# Side-chain edits in a nanobody designed against precorrin-6A reductase

The target is a precorrin-6A/cobalt-precorrin-6A reductase from Bacillota, and the sequence used may represent a single domain of it. The site spans strands, helices and adjoining loops, and the binder is a nanobody (VHH).

Target sequence: DKLHIVVDETEAADLAGKLAKENNNHVYLTTGSKTMHIIAKSEALKDCEVWTRILPTAEVLHMMEDLNVSPKRIVAVQGPFSYDMNRIMFHDTKASVVVLKNSG

Starting nanobody: QVQLQESGGGLVQPGGSLRLSCIASGRTDEIQYVGWFRQVPGKERTFVSGIDWNDGTTYYVNSVKGRFTISRDRAKNTVYLQMNSLKPEDTAVYYCAALLFRTNDLYWGQGTQVTVSS

Here is the predicted structure of the unmutated complex.
């Protein structure tokens, strides 16, 4: 009920961090591995509980290890997702902020 | 692919009201959420309000709670944003967006200008 959606654009990490700190410090990233090095260096997200959804491949998991992303906060799953799967992932991470790809 | 078309923007005085509409077409059976974002020139688009397409749960940023109301009519594939007690800081281009659950991609409309000025 306090879900905030941030679109992955130039300042998305800073905005997500600010919004999360005003709420419960939980952020759920759906943007994949391509942006993780930017996210990993973000001062705004440094103290947040950041959950990351990624493709479940050895290459992507090695990237997460290199970035020191905790395995406990990785959701390794390949789409397509059902309606209910997606709702559960947003709610079970307790995210107050969800970061989505800008597409379309 | 989902196509979205906004309408209802315009010029209004502070304290006034506007009602935005967003009509969805295409793969509407894959919609998870529909929502409104707004953008001021030179800044990122920011979330305003959203609604779960299926169960109707609504979401608002704090700055609009109590003033804006989002609703949807699934038979017409339309989402509405009733904006009351408008303030100059609400001035922006408002975009409708649909989140498709299969890929979690957002699809956007073209935007509609809302201007709150004396």
């Amino acid at each position: 009920d306090k879900l905030h959606i941030v679109v992955d654009e130039t300042e998305a990490a800073d905005l997500a961090g600010k919004l999360a700190k005003e709420n419960n410090n939980h952020v759920y990233l759906t943007t994949g591995s391509k942006t993780m090095h930017i996210i990993a260096k973000s001062e705004a997200l440094k103290d947040c509980e950041v959950w990351t959804r990624i493709l479940p491949t050895a290459e992507v998991l090695h990237m997460m290890e290199d970035l020191n992303v905790s395995p406990k906060r990785i959701v390794a799953v390949q789409g397509p997702f059902s309606y209910d799967m997606n709702r559960i992932m947003f709610h079970d991470t307790k995210a107050s902020v969800v970061v989505l790809k800008n597409s379309g | 692919q989902v196509q979205l078309q906004e309408s209802g923007g315009g010029l209004v005085q502070p304290g006034g009201s506007l009602r935005l509409s967003c009509i969805a077409s295409g793969r509407t059976d894959e919609i998870q959420y529909v929502g409104w974002f707004r953008q001021v020139p030179g800044k990122e688009r920011t979330f305003v309000s959203g609604i779960d397409w299926n169960d109707g749960t609504t979401y608002y940023v704090n700055s609009v709670k109590g003033r804006f109301t989002i609703s949807r009519d699934r038979a017409k594939n339309t989402v509405y944003l009733q904006m009351n007690s408008l303030k100059p800081e609400d001035t922006a281009v408002y975009y409708c967006a649909a989140l498709l659950f299969r890929t979690n991609d957002l699809y956007w409309g073209q935007g509609t200008q809302v201007t709150v000025s004396s």

Residues are numbered sequentially along each chain, not by an antibody scheme. The target's strands present hydrophobic Ile5, Val7 and Leu100, together with Arg53. A helix carries Tyr83, Asn86, Arg87 and Phe90, while loops supply Pro80 to Ser82, Ser103, and the acidic Glu9 and Glu11.

All structures and binding changes described here are computed predictions, not laboratory measurements. Each candidate is compared with its parent, the best design up to that point.

## Asn54Arg

In the Asn54Arg variant, predicted recognition of the target is better. This CDR2 position rests against target Tyr83 before and after the edit. The longer arginine may cover the aromatic ring more effectively, perhaps through a cation–π interaction. The candidate becomes the parent.

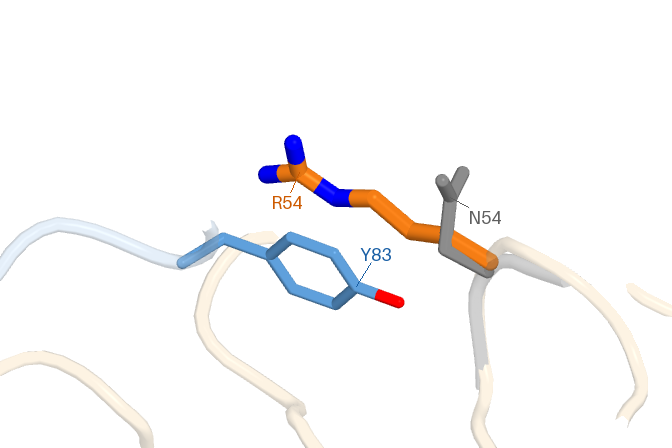
Asn54Arg beside target Tyr83, with the old side chain in gray, the new one in orange and the target in blue. In every panel, a dashed line is a polar contact in that particular model; the discussion ignores those that don't recur across predictions.

## Phe101Leu/Arg102Lys

In terms of modelled binding, Phe101Leu/Arg102Lys is a large step backward. In the parent's CDR3, Phe101 lies against target Ser82 and Tyr83, while Arg102 touches target Pro80 and pairs backbone to backbone with Phe81. The candidate cannot be placed reliably on the target. Preserving hydrophobicity and charge is apparently insufficient, although the effects of the edits cannot be separated. Neither is kept.

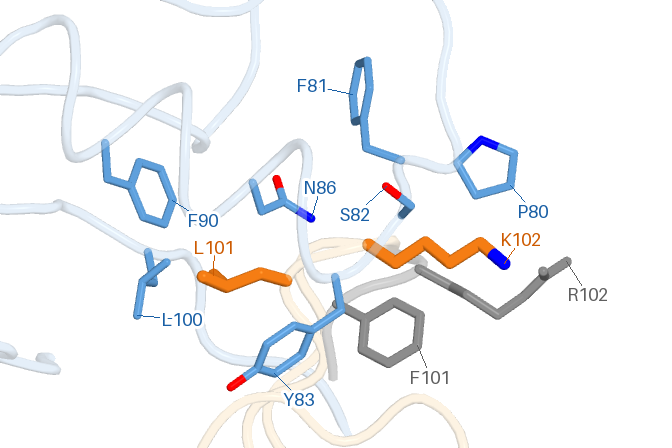
Phe101Leu/Arg102Lys with target Pro80, Phe81, Ser82, Tyr83 and Asn86.

## Phe101Ile/Asn104Leu

If Phe101Ile/Asn104Leu is applied, binding is expected to fall sharply. The pair removes the same CDR3 ring, along with the amide through which Asn104 hydrogen-bonds to target Arg53 and Asn86. No dependable bound arrangement emerges, and either loss could be responsible. The parent stands.

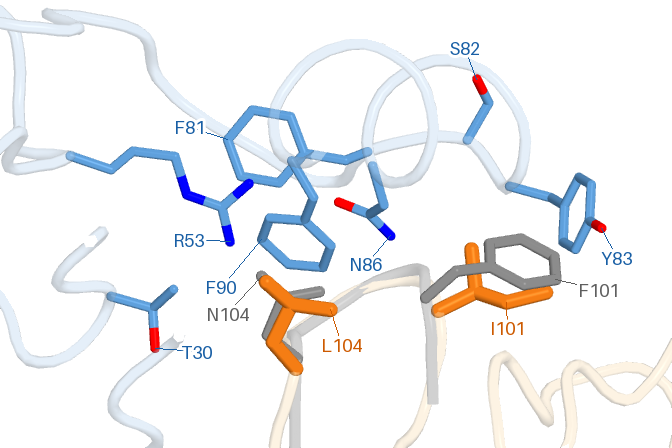
Phe101Ile/Asn104Leu with target Arg53, Ser82, Tyr83 and Asn86.

## Asp52Val/Asp55Leu

The Asp52Val/Asp55Leu variant is predicted to recognize the target far more poorly. In the parent's CDR2, Asp52 touches and hydrogen-bonds to target Tyr83, and Asp55 forms a salt bridge with target Arg87. Hydrocarbon side chains can make neither polar interaction, which may explain why the binder's placement becomes uncertain. Both aspartates are retained.

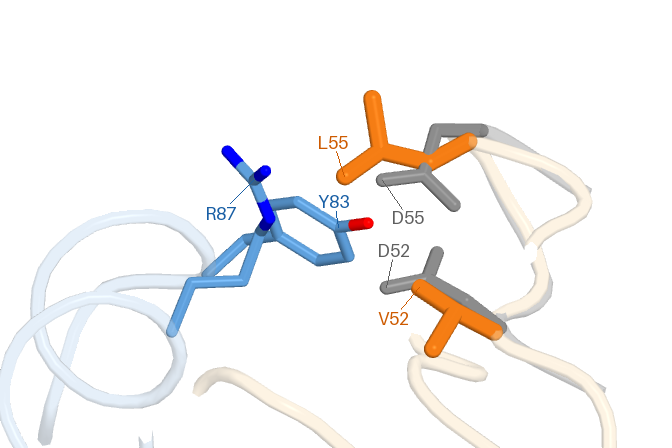
Asp52Val/Asp55Leu laid onto the parent's pose, with target Tyr83 and Arg87.

## Asp105Asn

For computed binding, Asp105Asn is neither a gain nor a loss. Acid and amide alike sit against target Ser103 and hydrogen-bond to it, suggesting that this CDR3 contact does not need a negative charge. The parent keeps Asp105.

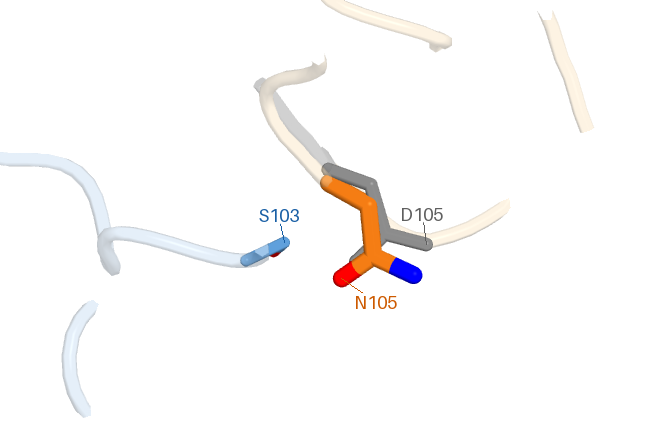
Asp105Asn beside target Ser103.

## Arg54Lys

With Arg54Lys, binding is expected to stay about level. Lysine leans on target Tyr83 as arginine does. Set beside the asparagine comparison, this suggests that a long, positively charged side chain suits the position, with no particular need for a guanidinium group. Arg54 remains.

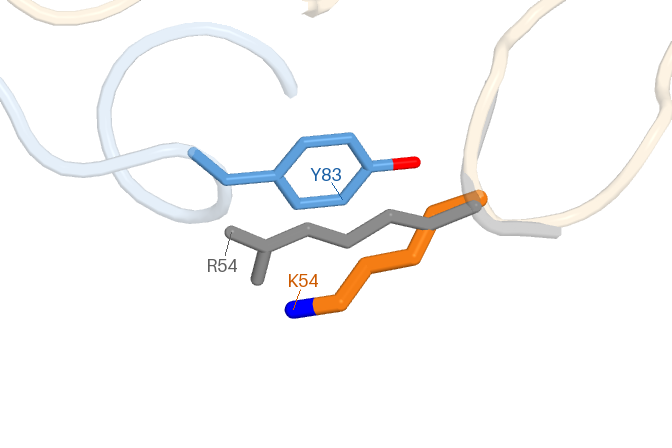
Arg54Lys beside target Tyr83.

## Gln32Tyr

In the Gln32Tyr variant, modelled recognition is much poorer. Gln32 in CDR1 rests on target Tyr83 and hydrogen-bonds both to that residue's backbone and to target Asn86. With tyrosine, the complex has no well-defined arrangement. A bulky, rigid phenol probably cannot reproduce the amide's bonding geometry so close to the helix, and the edit is dropped.

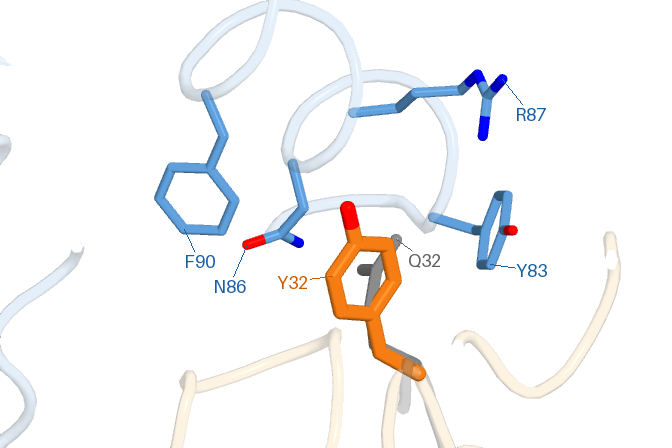
Gln32Tyr with target Tyr83, Asn86, Arg87 and Phe90.

## Asp52Glu

In predicted binding, Asp52Glu is roughly on a par with the parent. Glutamate keeps the hydrogen bond to target Tyr83, but its longer side chain shifts its packing to target Arg87 and forms a salt bridge there. The backbone of binder Arg54 also gains a hydrogen bond to Tyr83. These additions bring no evident net benefit, so Asp52 stays.

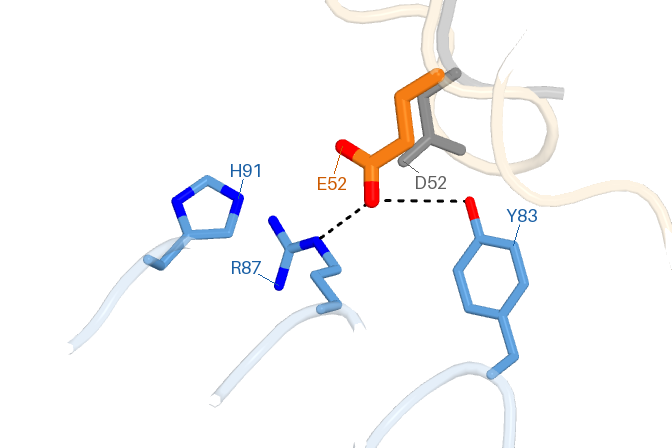
Asp52Glu with target Tyr83, Arg87 and His91.

## Arg54Ser/Tyr107His

If the binder carries Arg54Ser/Tyr107His, computed binding drops steeply. In the parent, Arg54 contacts target Tyr83, whereas Tyr107 in CDR3 has no consistent partner on the target. The candidate's position on the target is uncertain. Shortening residue 54 is a plausible cause, but an effect of His107 on the shape of CDR3 cannot be excluded. Neither edit is carried forward.

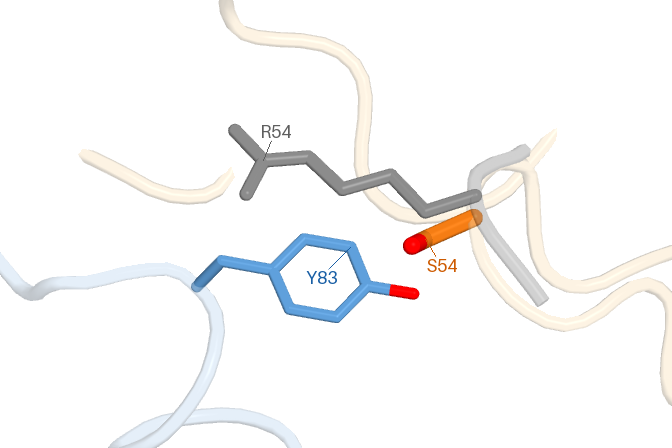
The Arg54Ser edit beside target Tyr83.

## Leu99Ile

The Leu99Ile variant leaves predicted recognition essentially intact. Leu99 in CDR3 touches target Phe90 and Leu100, while isoleucine reaches only Leu100. Binder Asp52 also ceases to pack against target Tyr83. These losses appear tolerable, perhaps because the hydrophobic contact with the strand survives. The parent is unchanged.

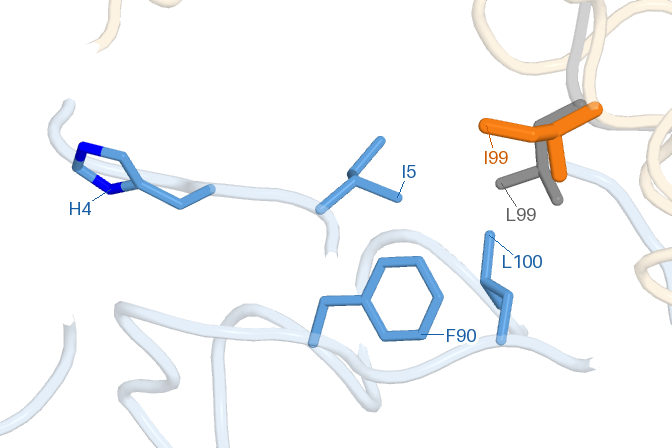
Leu99Ile with target His4, Ile5, Phe90 and Leu100.

## Asp52Val

In terms of expected binding, Asp52Val is a major setback. Valine cannot accept the hydrogen bond from target Tyr83, and no trustworthy complex is obtained even with binder Asp55 present. Since glutamate is tolerated, the position seems to need an acceptor, possibly an acidic one, more than an exact length. This edit could alone account for the Asp52Val/Asp55Leu result, which leaves the importance of Asp55 open. It is not kept.

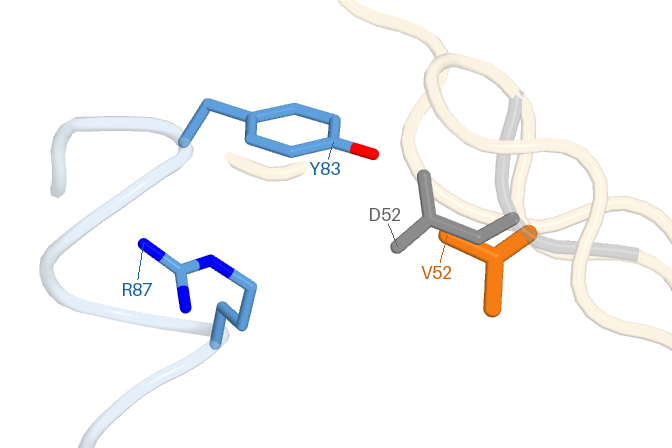
Asp52Val with target Tyr83 and Arg87.

## Tyr33Ile

If Tyr33Ile is applied, binding is predicted to rise. This CDR1 residue changes partners, from Phe90 on the target's helix to Ile5 on a strand. Framework residues Phe37 and Phe47 of the binder already contact Ile5, so a compact aliphatic side chain may complete a hydrophobic cluster around it. The candidate, carrying Ile33 and Arg54, becomes the parent.

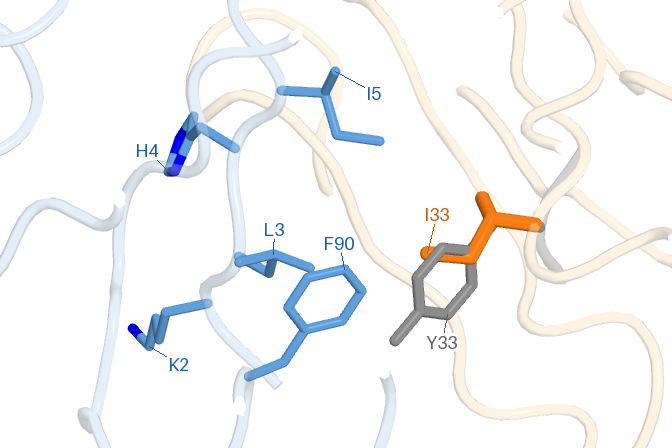
Tyr33Ile with target Leu3, His4, Ile5 and Phe90.

## Ile33Tyr/Arg102Asp

In the Ile33Tyr/Arg102Asp variant, computed recognition is poorer. The restored tyrosine gives up target Ile5 for Leu3 and Phe90. Binder Asp102 preserves the main-chain hydrogen bond with target Phe81 but loses arginine's contact with Pro80. Reversing the favorable edit at position 33 probably contributes, so the cost of aspartate, if any, is unknown. The parent is retained.

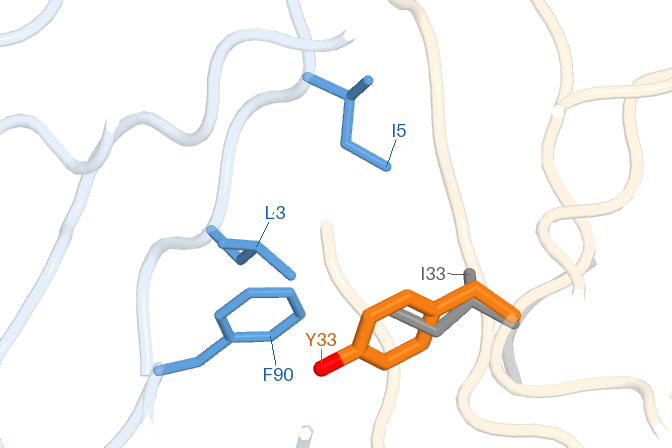
The Ile33Tyr edit with target Leu3, Ile5 and Phe90.

## Phe101Trp

For modelled binding, Phe101Trp is a step backward from the parent. Tryptophan retains both the packing against target Ser82 and Tyr83 and the hydrogen bond from its own backbone to target Asn86. The contacts therefore do not explain the decline, although the larger ring may fit less comfortably. Phe101 stays.

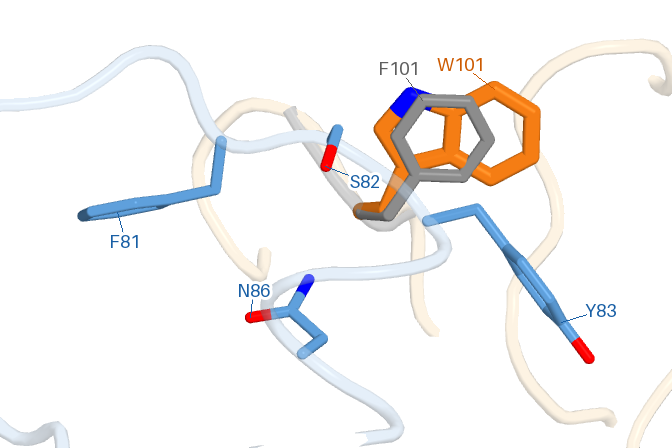
Phe101Trp with target Phe81, Ser82, Tyr83 and Asn86.

## Asn104Thr/Leu106Val

With Asn104Thr/Leu106Val in CDR3, binding is expected to go up. Thr104 gives up the hydrogen bond to target Asn86, but keeps the one to Arg53 and now packs against that residue too. Val106 preserves leucine's contacts with target Val7, Leu100 and Ser103, and adds backbone-to-backbone hydrogen bonds with Lys101 and Ser103.

Elsewhere, binder Tyr107 comes to rest on target Ser103. Binder Gln32 and Trp108 stop packing against target Asn86 and Gly104, respectively, and binder Asp105 loses its hydrogen bond to Ser103. Both new residues are β-branched and may favor an extended backbone suited to pairing with the target's strand. They pass together into the new parent.

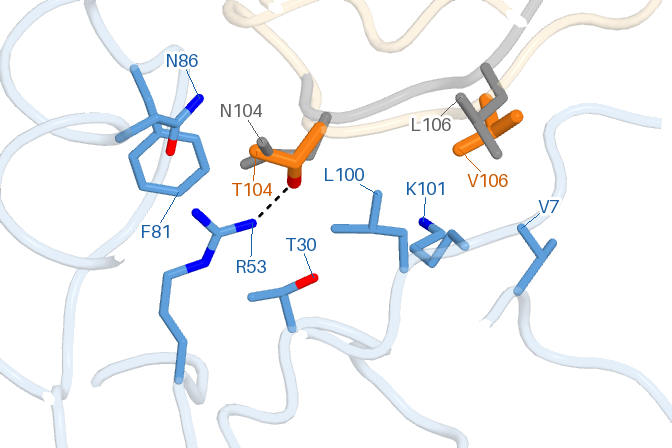
Asn104Thr/Leu106Val with target Val7, Arg53, Asn86, Leu100 and Lys101.

## Thr104Asn

The Thr104Asn variant is predicted to recognize the target less well. Asparagine regains the hydrogen bond to target Asn86 but loses hold of Arg53, while binder Ile33 gains a contact with target Phe90. Binder Val106 loses its pairing with the backbone of target Lys101 and Ser103, and binder Tyr107 leaves Ser103. This reversion isolates a contribution from threonine, which may position the neighboring backbone, whereas valine's own share remains untested. Thr104 is kept.

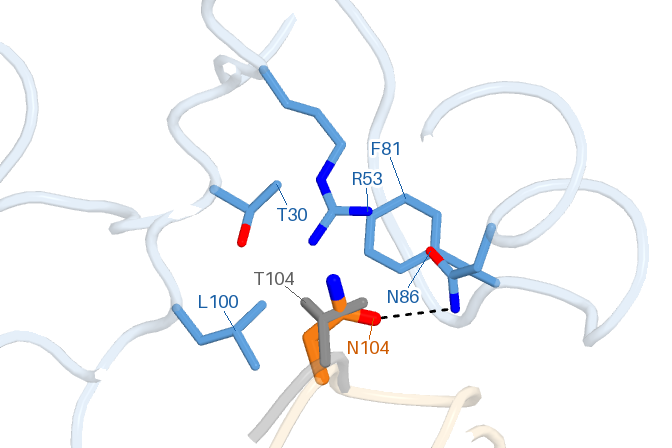
Thr104Asn with target Thr30, Arg53, Phe81, Asn86 and Leu100.

## Tyr33Ile/Asn54Arg/Asn104Thr/Leu106Val

The highest-ranked design carries Tyr33Ile/Asn54Arg/Asn104Thr/Leu106Val. Its predicted binding is far better than that of the starting nanobody, and its interface is modelled with confidence.

Final nanobody: QVQLQESGGGLVQPGGSLRLSCIASGRTDEIQIVGWFRQVPGKERTFVSGIDWRDGTTYYVNSVKGRFTISRDRAKNTVYLQMNSLKPEDTAVYYCAALLFRTTDVYWGQGTQVTVSS

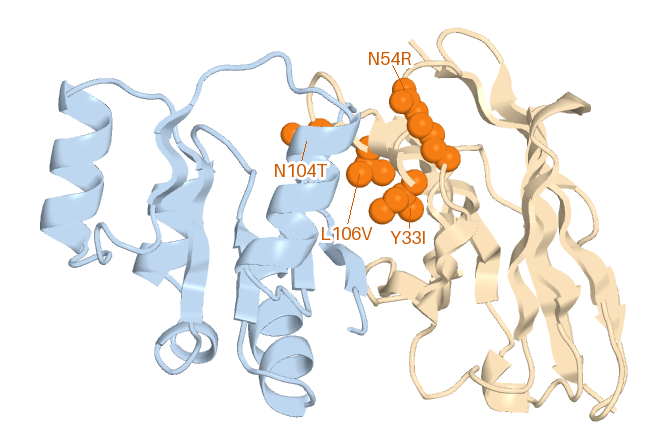
The whole final complex, with the target in pale blue, the binder in pale orange and the side chains that differ from the start as orange spheres.

## What the predictions favor

Much of the interface centers on target Tyr83 and its helix. Here the predictions favor a binder with glutamine at position 32, a carboxylate at 52, a long cationic side chain at 54 and phenylalanine at 101. Binder Asp55 and Arg102 add contacts with the helix and the preceding loop, though neither is tested alone.

Against the target's strands, the favored binder residues are aliphatic: isoleucine at 33 and either leucine or isoleucine at 99, alongside the unedited framework aromatics Phe37, Phe47 and Trp108. Threonine at 104, accompanied by valine at 106, engages target Arg53 and appears to support backbone pairing. Position 105 accepts aspartate or asparagine.

The predictions argue against valine at 52, tyrosine at 32 or 33, tryptophan at 101 and a return to asparagine at 104. Aliphatic residues at 101 and serine at 54 also warrant caution, although that evidence comes only from paired edits.